# Side-chain changes in a minibinder against a Shewanella DUF7716 protein

The target is a DUF7716 domain-containing protein from Shewanella, and the sequence used here may represent one domain of it.

Target sequence: MRDLSDAEIDAFEDGLSRSDYGYLLNTDQIEDVIANLKQQKAQPSEQELLEAIIFYYERDAFIDI

Starting binder, 83 residues: MSSSSSAKLRRLLRRLSRSRFREFRRRNPGASTKQLAIAYTIAQTLAEILAEDAEENGESSEEVIEVFDRLFDAFAEYIAKKS

A model of the two together, with the target as the first chain:
């Protein structure tokens, strides 16, 4: 399997945005998760970032630490 | 420091995020469309956030790449197991 070109990746994203999976492409929500985490702790650890984003995908909510 | 230097870091991390998405796809040939969508979004968002943090904190490109790689590897493992 050859690697995707940049144009093919762009087409992949465009196809997803038109599909039922378009909601997964919302980077604004991930940015909001991280902003919320930083309001609780100014310099979250890498593990805290990991857990906050996983919590969001699993619970559709912001983690409390 | 010019906006050109900041733009170069953002371009570097955007290229890195695409490279790691390609790698995720190669390592996980059975990945579902949902898994690929999540991996793509996480790679892109991490690249954007880490570029902003590096610009604010004066971190080197090497430091940012190391953090990106560690975080993406952890997410990739989670995403692959979630299916």

The site combines acidic and hydrophobic surfaces. Near the target's N-terminus, D3, D6, D10 and E13 accompany the nonpolar I9 and F12. A loop containing L24 and L25 leads into a helix bearing T27, I30 and E31, and a later helix presents L50, I53, I54 and Y57. The binder meets the N-terminal region with helix 1, spans the middle of the site with helix 2 and covers the later helix with helix 3.

All structures and binding effects described here come from a prediction model, with no laboratory measurement behind them. Each variant is built from and compared with the reference, meaning the best design so far.

## The acidic N-terminal region and the central helix

R15K + F21Y is predicted to be very harmful. In the starting binder, R15 forms a salt bridge with target D6, and F21 rests against target I9 and F12. The variant cannot be placed reliably on the target. A shorter cation may reach D6 less well, or a hydroxyl may suit the nonpolar patch poorly, but the effects cannot be separated.

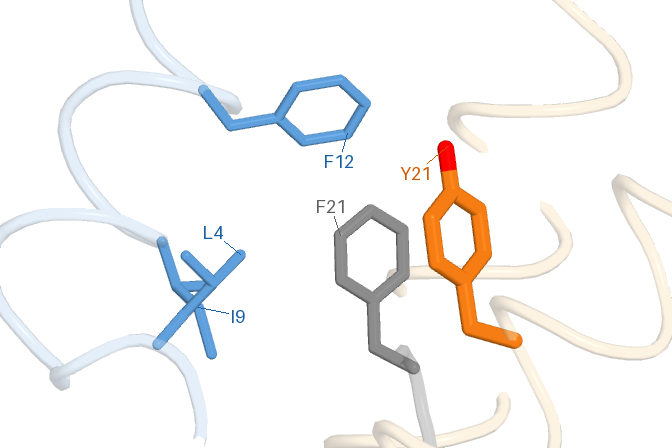
Binder mutation F21Y, with the old side chain in gray, the new one in orange and target L4, I9 and F12 in blue. In every panel, a dashed line is a polar contact in that particular model; the text goes by what most predictions agree on, which may be fewer bonds.

The single mutation I49R is predicted to do severe harm. Binder I49 lies against target E31 and I34, and with arginine there the model finds no dependable binding arrangement. Although arginine could in principle pair with E31, the result suggests that this position needs a compact, nonpolar side chain.

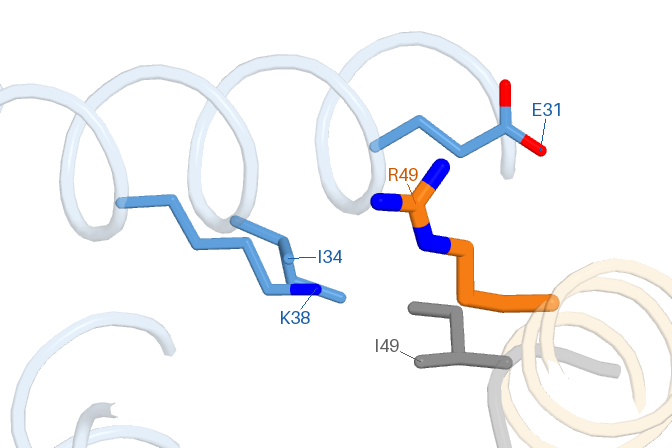
Binder mutation I49R beside target E31, I34 and K38.

K8R + T45S is predicted to be very helpful and becomes the reference. Binder position 8 has no stable target contact with either side chain. S45 touches target T27 and I30 just as threonine does, while binder R26 stops packing against target D3. Removing a methyl group may let helix 2 settle more comfortably, but the contacts do not explain the gain, and neither mutation is tested alone.

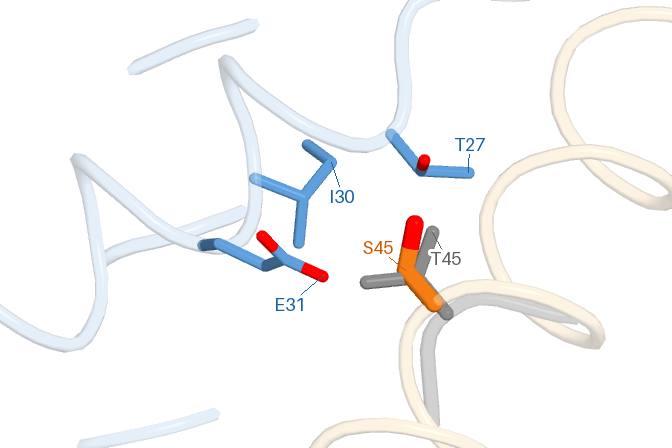
Binder mutation T45S with target T27, I30 and E31.

## The hydrophobic face and the aspartates

Prediction marks F75M as harmful. Binder F75 sits on target L50, I53 and I54. Methionine keeps these partners and adds Y57, and binder I42 gains target I30. Touching more residues is evidently not enough, and a rigid aromatic ring may fill this surface better than a flexible chain.

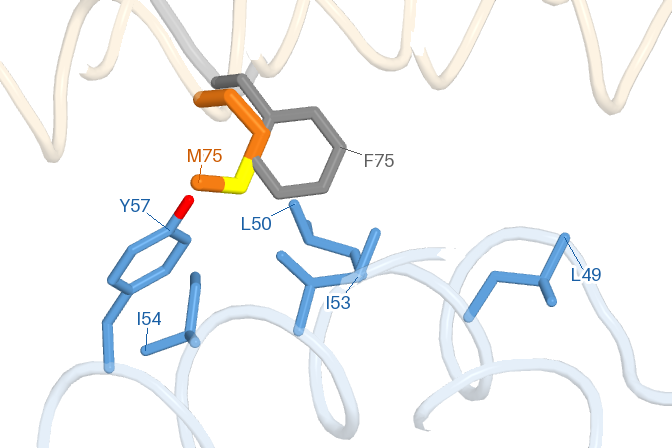
Binder mutation F75M among target L49, L50, I53, I54 and Y57.

Together, R18F + L71I are predicted to be very harmful. Binder R18 bridges to target D6 and D10, hydrogen-bonds to the D6 backbone and lies on I9, while binder L71 contacts target E46. No reliable complex emerges for the variant. Phenylalanine cannot reproduce arginine's polar interactions, a plausible cause, although L71I may contribute.

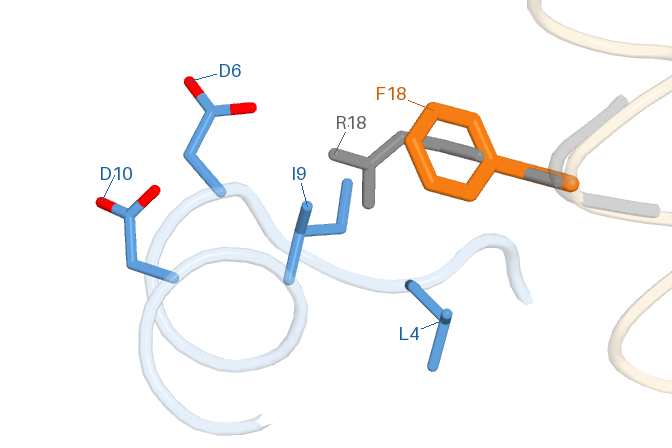
Binder mutation R18F with target L4, D6, I9 and D10.

R18K + R26K also carries a large predicted penalty. Binder K18 retains target I9 and the D10 salt bridge but loses its links to D6. At binder position 26, a salt bridge to target D3 gives way to glancing contact with M1 and D3, and binder F21 leaves target I9. Both mutations preserve charge, so arginine's reach and hydrogen-bonding geometry probably matter at one or both positions.

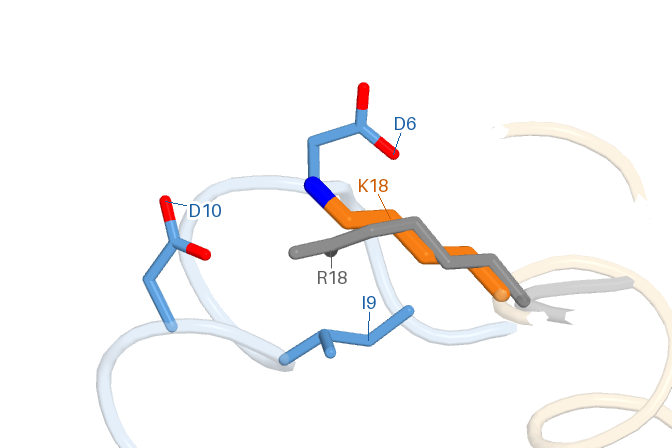
Binder mutation R18K near target D6, I9 and D10.

I42F is predicted to be helpful and is carried forward. Binder I42 contacts target Y57, whereas F42 reaches I30 and I53, so the larger ring plausibly fills nonpolar space between the target's helices. The surroundings adjust as well: binder R25 gains a hydrogen bond to the backbone of target R2, binder A37 moves from target L24 to Y21, and binder T41 loses its bond to the L24 backbone.

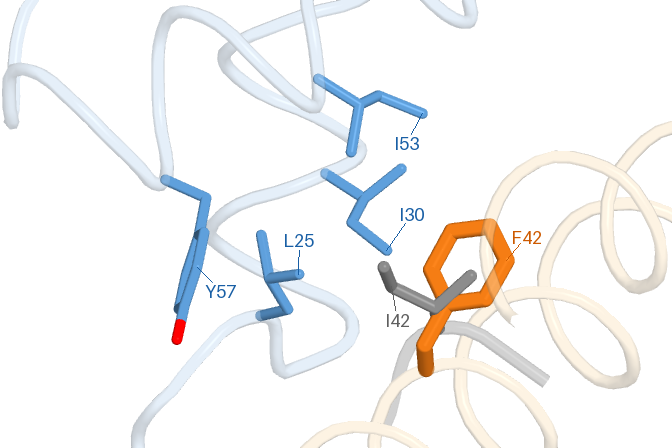
Binder mutation I42F among target L25, I30, I53 and Y57.

For R22F + R25I + R70N, the predicted effect is very harmful. Binder R22 bonds to the backbone of target L4 and pairs with D6, while binder R25 engages target M1, R2 and L4. Their replacements lie farther along the target, F22 on I9, F12 and E13, and I25 on F12. Binder N70 reduces a salt bridge with target E46 to a hydrogen bond. Binder R18 also releases D6, suggesting that helix 1 slips without its polar anchors.

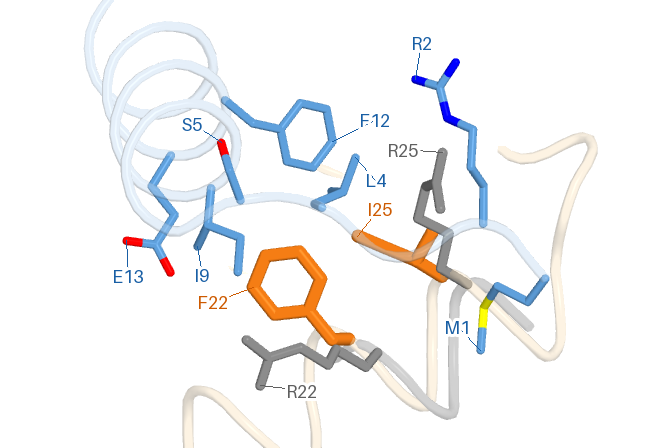
Binder mutations R22F and R25I with target M1, R2, L4, I9, F12 and E13.

F75Y on its own is predicted to be very harmful. In the current reference, binder F75 contacts target L25, L50 and I54, and the tyrosine variant has no trustworthy placement. The only addition is a hydroxyl, which probably either crowds this hydrophobic surface or is buried without a hydrogen-bond partner.

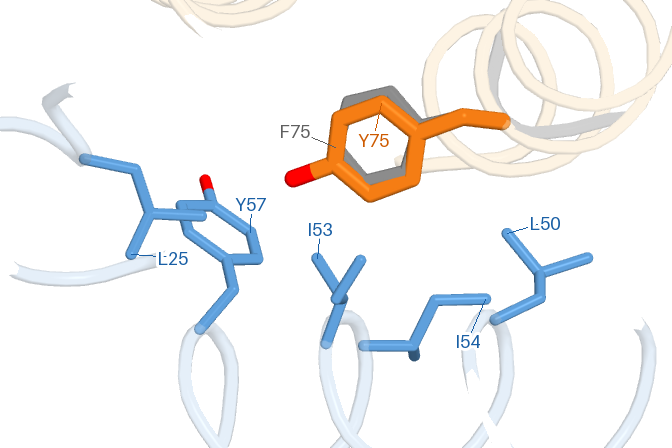
Binder mutation F75Y with target L25, L50, I53, I54 and Y57.

## The N-terminal segment and the central loop

The combination R26Y + K34R + L36I is predicted to cause substantial harm. Binder Y26 gives up the salt bridge to target D3 and only grazes M1. Binder R34 keeps target Y21 and adds L24 and a hydrogen bond to Y57, while binder position 36 stays on target F12. Binder F21, R22 and R25 all lose packing, so a loosened helix 1 may outweigh the new contacts.

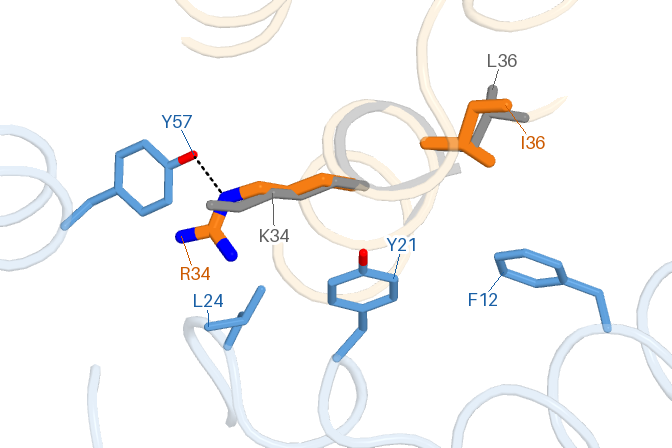
Binder mutations K34R and L36I with target F12, Y21, L24 and Y57.

R18H is predicted to be very harmful. Binder R18 now forms salt bridges with target D6, D10 and E13 and bonds to the D6 backbone, whereas histidine keeps only the contact with I9. Binder R25 and Y40 lose contacts too. This variant isolates position 18 and indicates that a short, mostly neutral ring cannot replace a long cation in this acidic cluster.

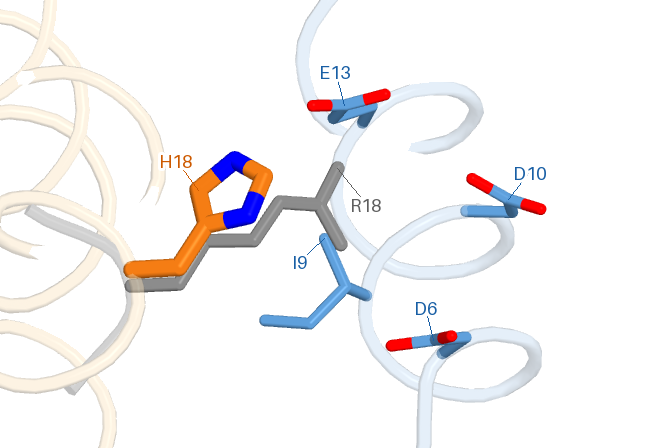
Binder mutation R18H beside target D6, I9, D10 and E13.

## The central helix and its adjoining loop

I49V + E52R + D53E is predicted to be helpful, and all three mutations enter the reference. Binder V49 keeps isoleucine's contacts with target T27, I30 and E31. Binder E52 holds a negative charge near target E31, whereas R52 packs against it and forms a salt bridge. Binder position 53 goes from no stable contact to brushing target I34. Elsewhere, binder K34 and I38 pick up target Y23. Relief of charge repulsion is an attractive explanation, but no variant isolates it.

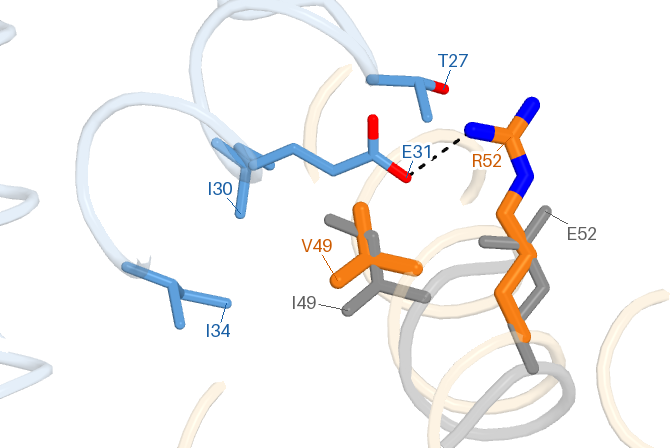
Binder mutations I49V and E52R with target T27, I30, E31 and I34.

With T41I + S45L, the prediction is one of severe harm. In this reference, binder S45 hydrogen-bonds to the backbone of target L25 and T27. Leucine packs against L25, N26, T27 and I30, but its side chain cannot form those bonds. Binder position 41 shifts from target L24 to L16 and L25. Both mutations remove a hydroxyl and add bulk, which probably suits a close approach to the target's backbone poorly.

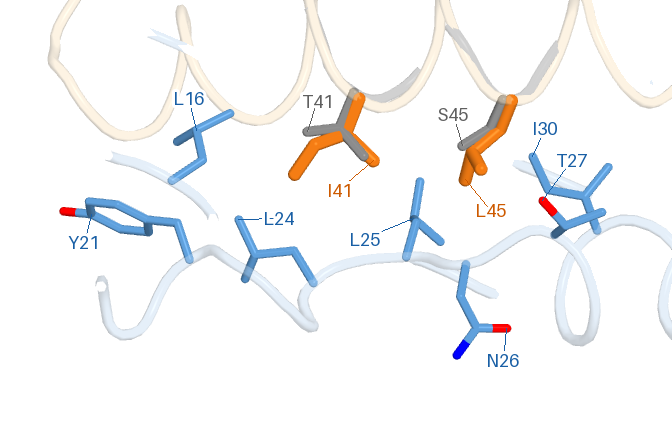
Binder mutations T41I and S45L with target L16, L24, L25, N26, T27 and I30.

L13M + E48D + R52Q is predicted to be harmless but offers no gain, so the reference stays. Binder position 13 has no lasting target contact before or after. The shorter D48 loosens the contact with target T27, and Q52 loses the salt bridge to target E31. That bridge therefore seems dispensable, and avoiding a negative charge at binder position 52 may matter more than supplying a positive one.

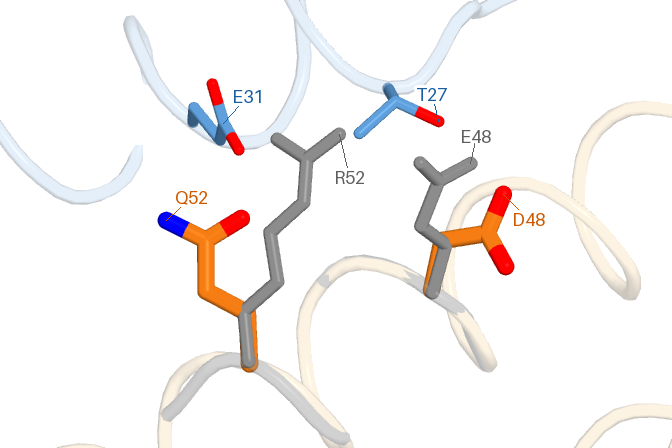
Binder mutations E48D and R52Q near target T27 and E31.

## The flanking helices and the middle of the site

E53F + L71V + K82R is predicted to be harmful. Binder F53 turns a marginal contact with target I34 into packing, and binder position 82 trades target Y57 for a salt bridge with E58. Binder L71 rests on target L50, but the smaller valine only skims that residue and its neighbors. Lost hydrophobic packing may dominate, although contacts with the target's central loop also rearrange.

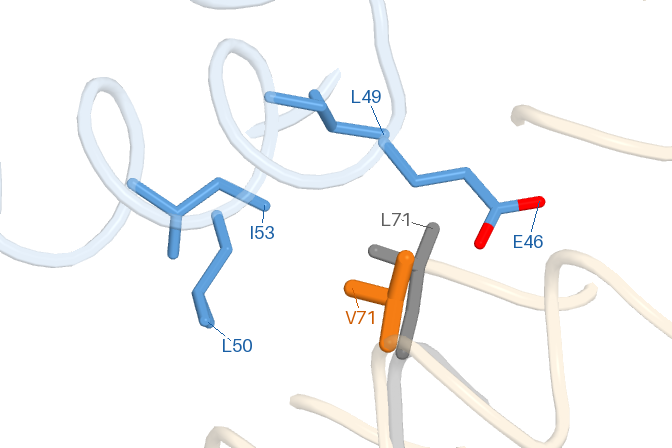
Binder mutation L71V with target E46, L49, L50 and I53.

The pair R22H + F75K is predicted to be very harmful. It removes the binder arginine that engages target D3, L4, D6 and I9, and puts a charge where binder F75 meets target L25, I53 and I54. The model cannot settle on a bound arrangement, and either mutation could be responsible.

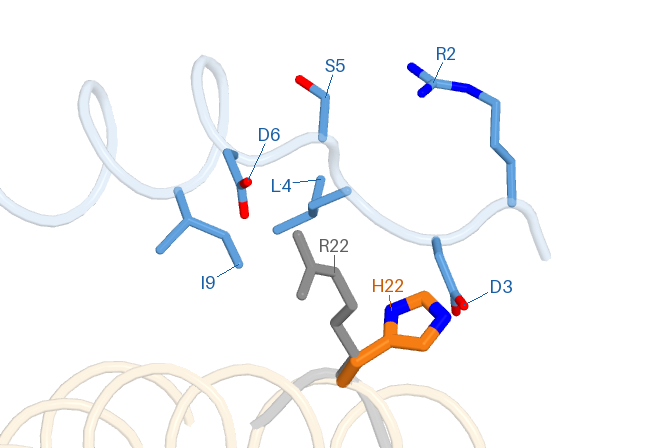
Binder mutation R22H, with the variant laid onto the earlier design's pose, beside target R2, D3, L4, S5, D6 and I9.

P29I + Y40F comes out as harmless in prediction, roughly matching the reference without replacing it. Binder loop position 29 only grazes target M1 in either form. Binder F40 loses tyrosine's hydrogen bond to target E13 but keeps the packing on I9, F12 and E13 and adds L16. The ring appears to matter more here than the hydroxyl.

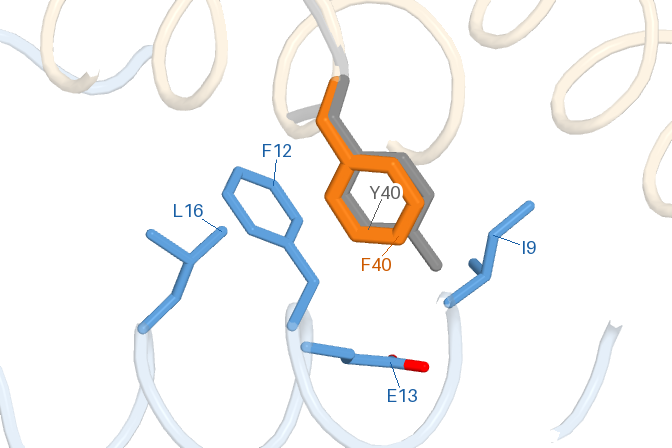
Binder mutation Y40F among target I9, F12, E13 and L16.

S45Y is predicted to be very harmful. The binder serine's bonds to the backbone of target L25 and T27 disappear, and tyrosine lies along T27, I30, E31 and I34 instead. Binder K34 and I38 also leave target Y23. In line with the threonine and leucine designs, this single mutation suggests that position 45 has little room for anything larger than serine.

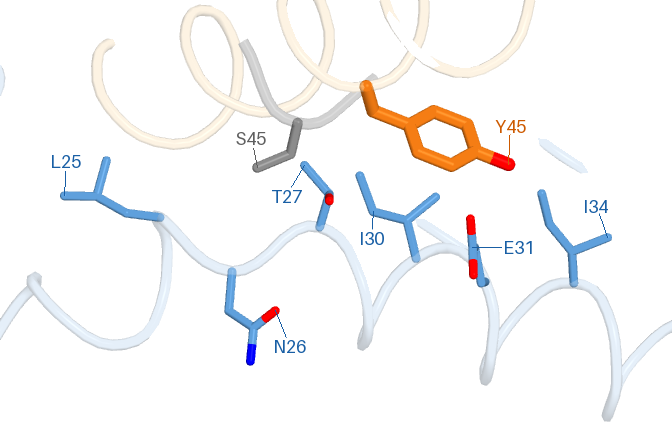
Binder mutation S45Y with target L25, N26, T27, I30, E31 and I34.

## The whole interface

The best design carries K8R + I42F + T45S + I49V + E52R + D53E. It is predicted to be far better than the starting binder, and its interface is modelled with confidence.

Final binder: MSSSSSARLRRLLRRLSRSRFREFRRRNPGASTKQLAIAYTFAQSLAEVLAREAEENGESSEEVIEVFDRLFDAFAEYIAKKS

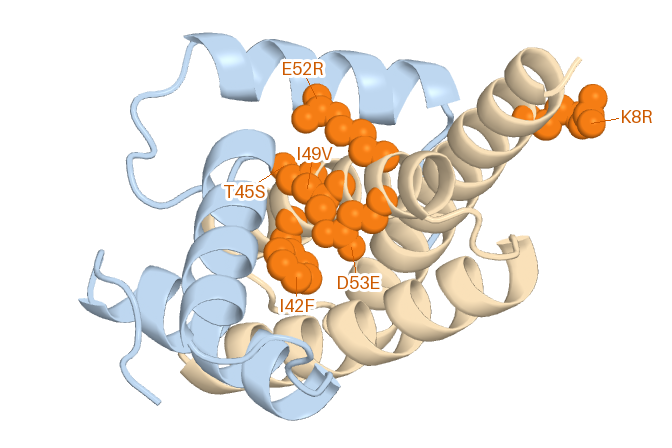
The final complex, with the target in pale blue, the binder in pale orange and side chains that differ from the start as orange spheres.

Against the target's acidic N-terminal region, the predictions favor arginines on binder helix 1. The evidence is clearest for R18, which engages target D6, D10 and E13. Binder R22, R25 and R26 also appear worth keeping, although they are replaced only in combinations. Nearby, binder F21 and an aromatic ring at position 40 cover target I9 and F12.

In the middle of the site, the predictions favor a small hydrogen-bonding serine at binder position 45, close to the backbone of target L25 and T27. Binder position 49 suits a compact hydrophobic residue, and position 52 accepts a positive or neutral one opposite target E31. On the hydrophobic face formed by target L25, I30, L50, I53 and I54, the preference is for phenylalanine at binder positions 42 and 75 and, less certainly, leucine at 71.

The binder changes to avoid, according to the predictions, are shortening or neutralizing the interface arginines of helix 1, adding bulk at position 45, placing a long charged side chain at 49, and exchanging F75 for a more flexible or more polar residue.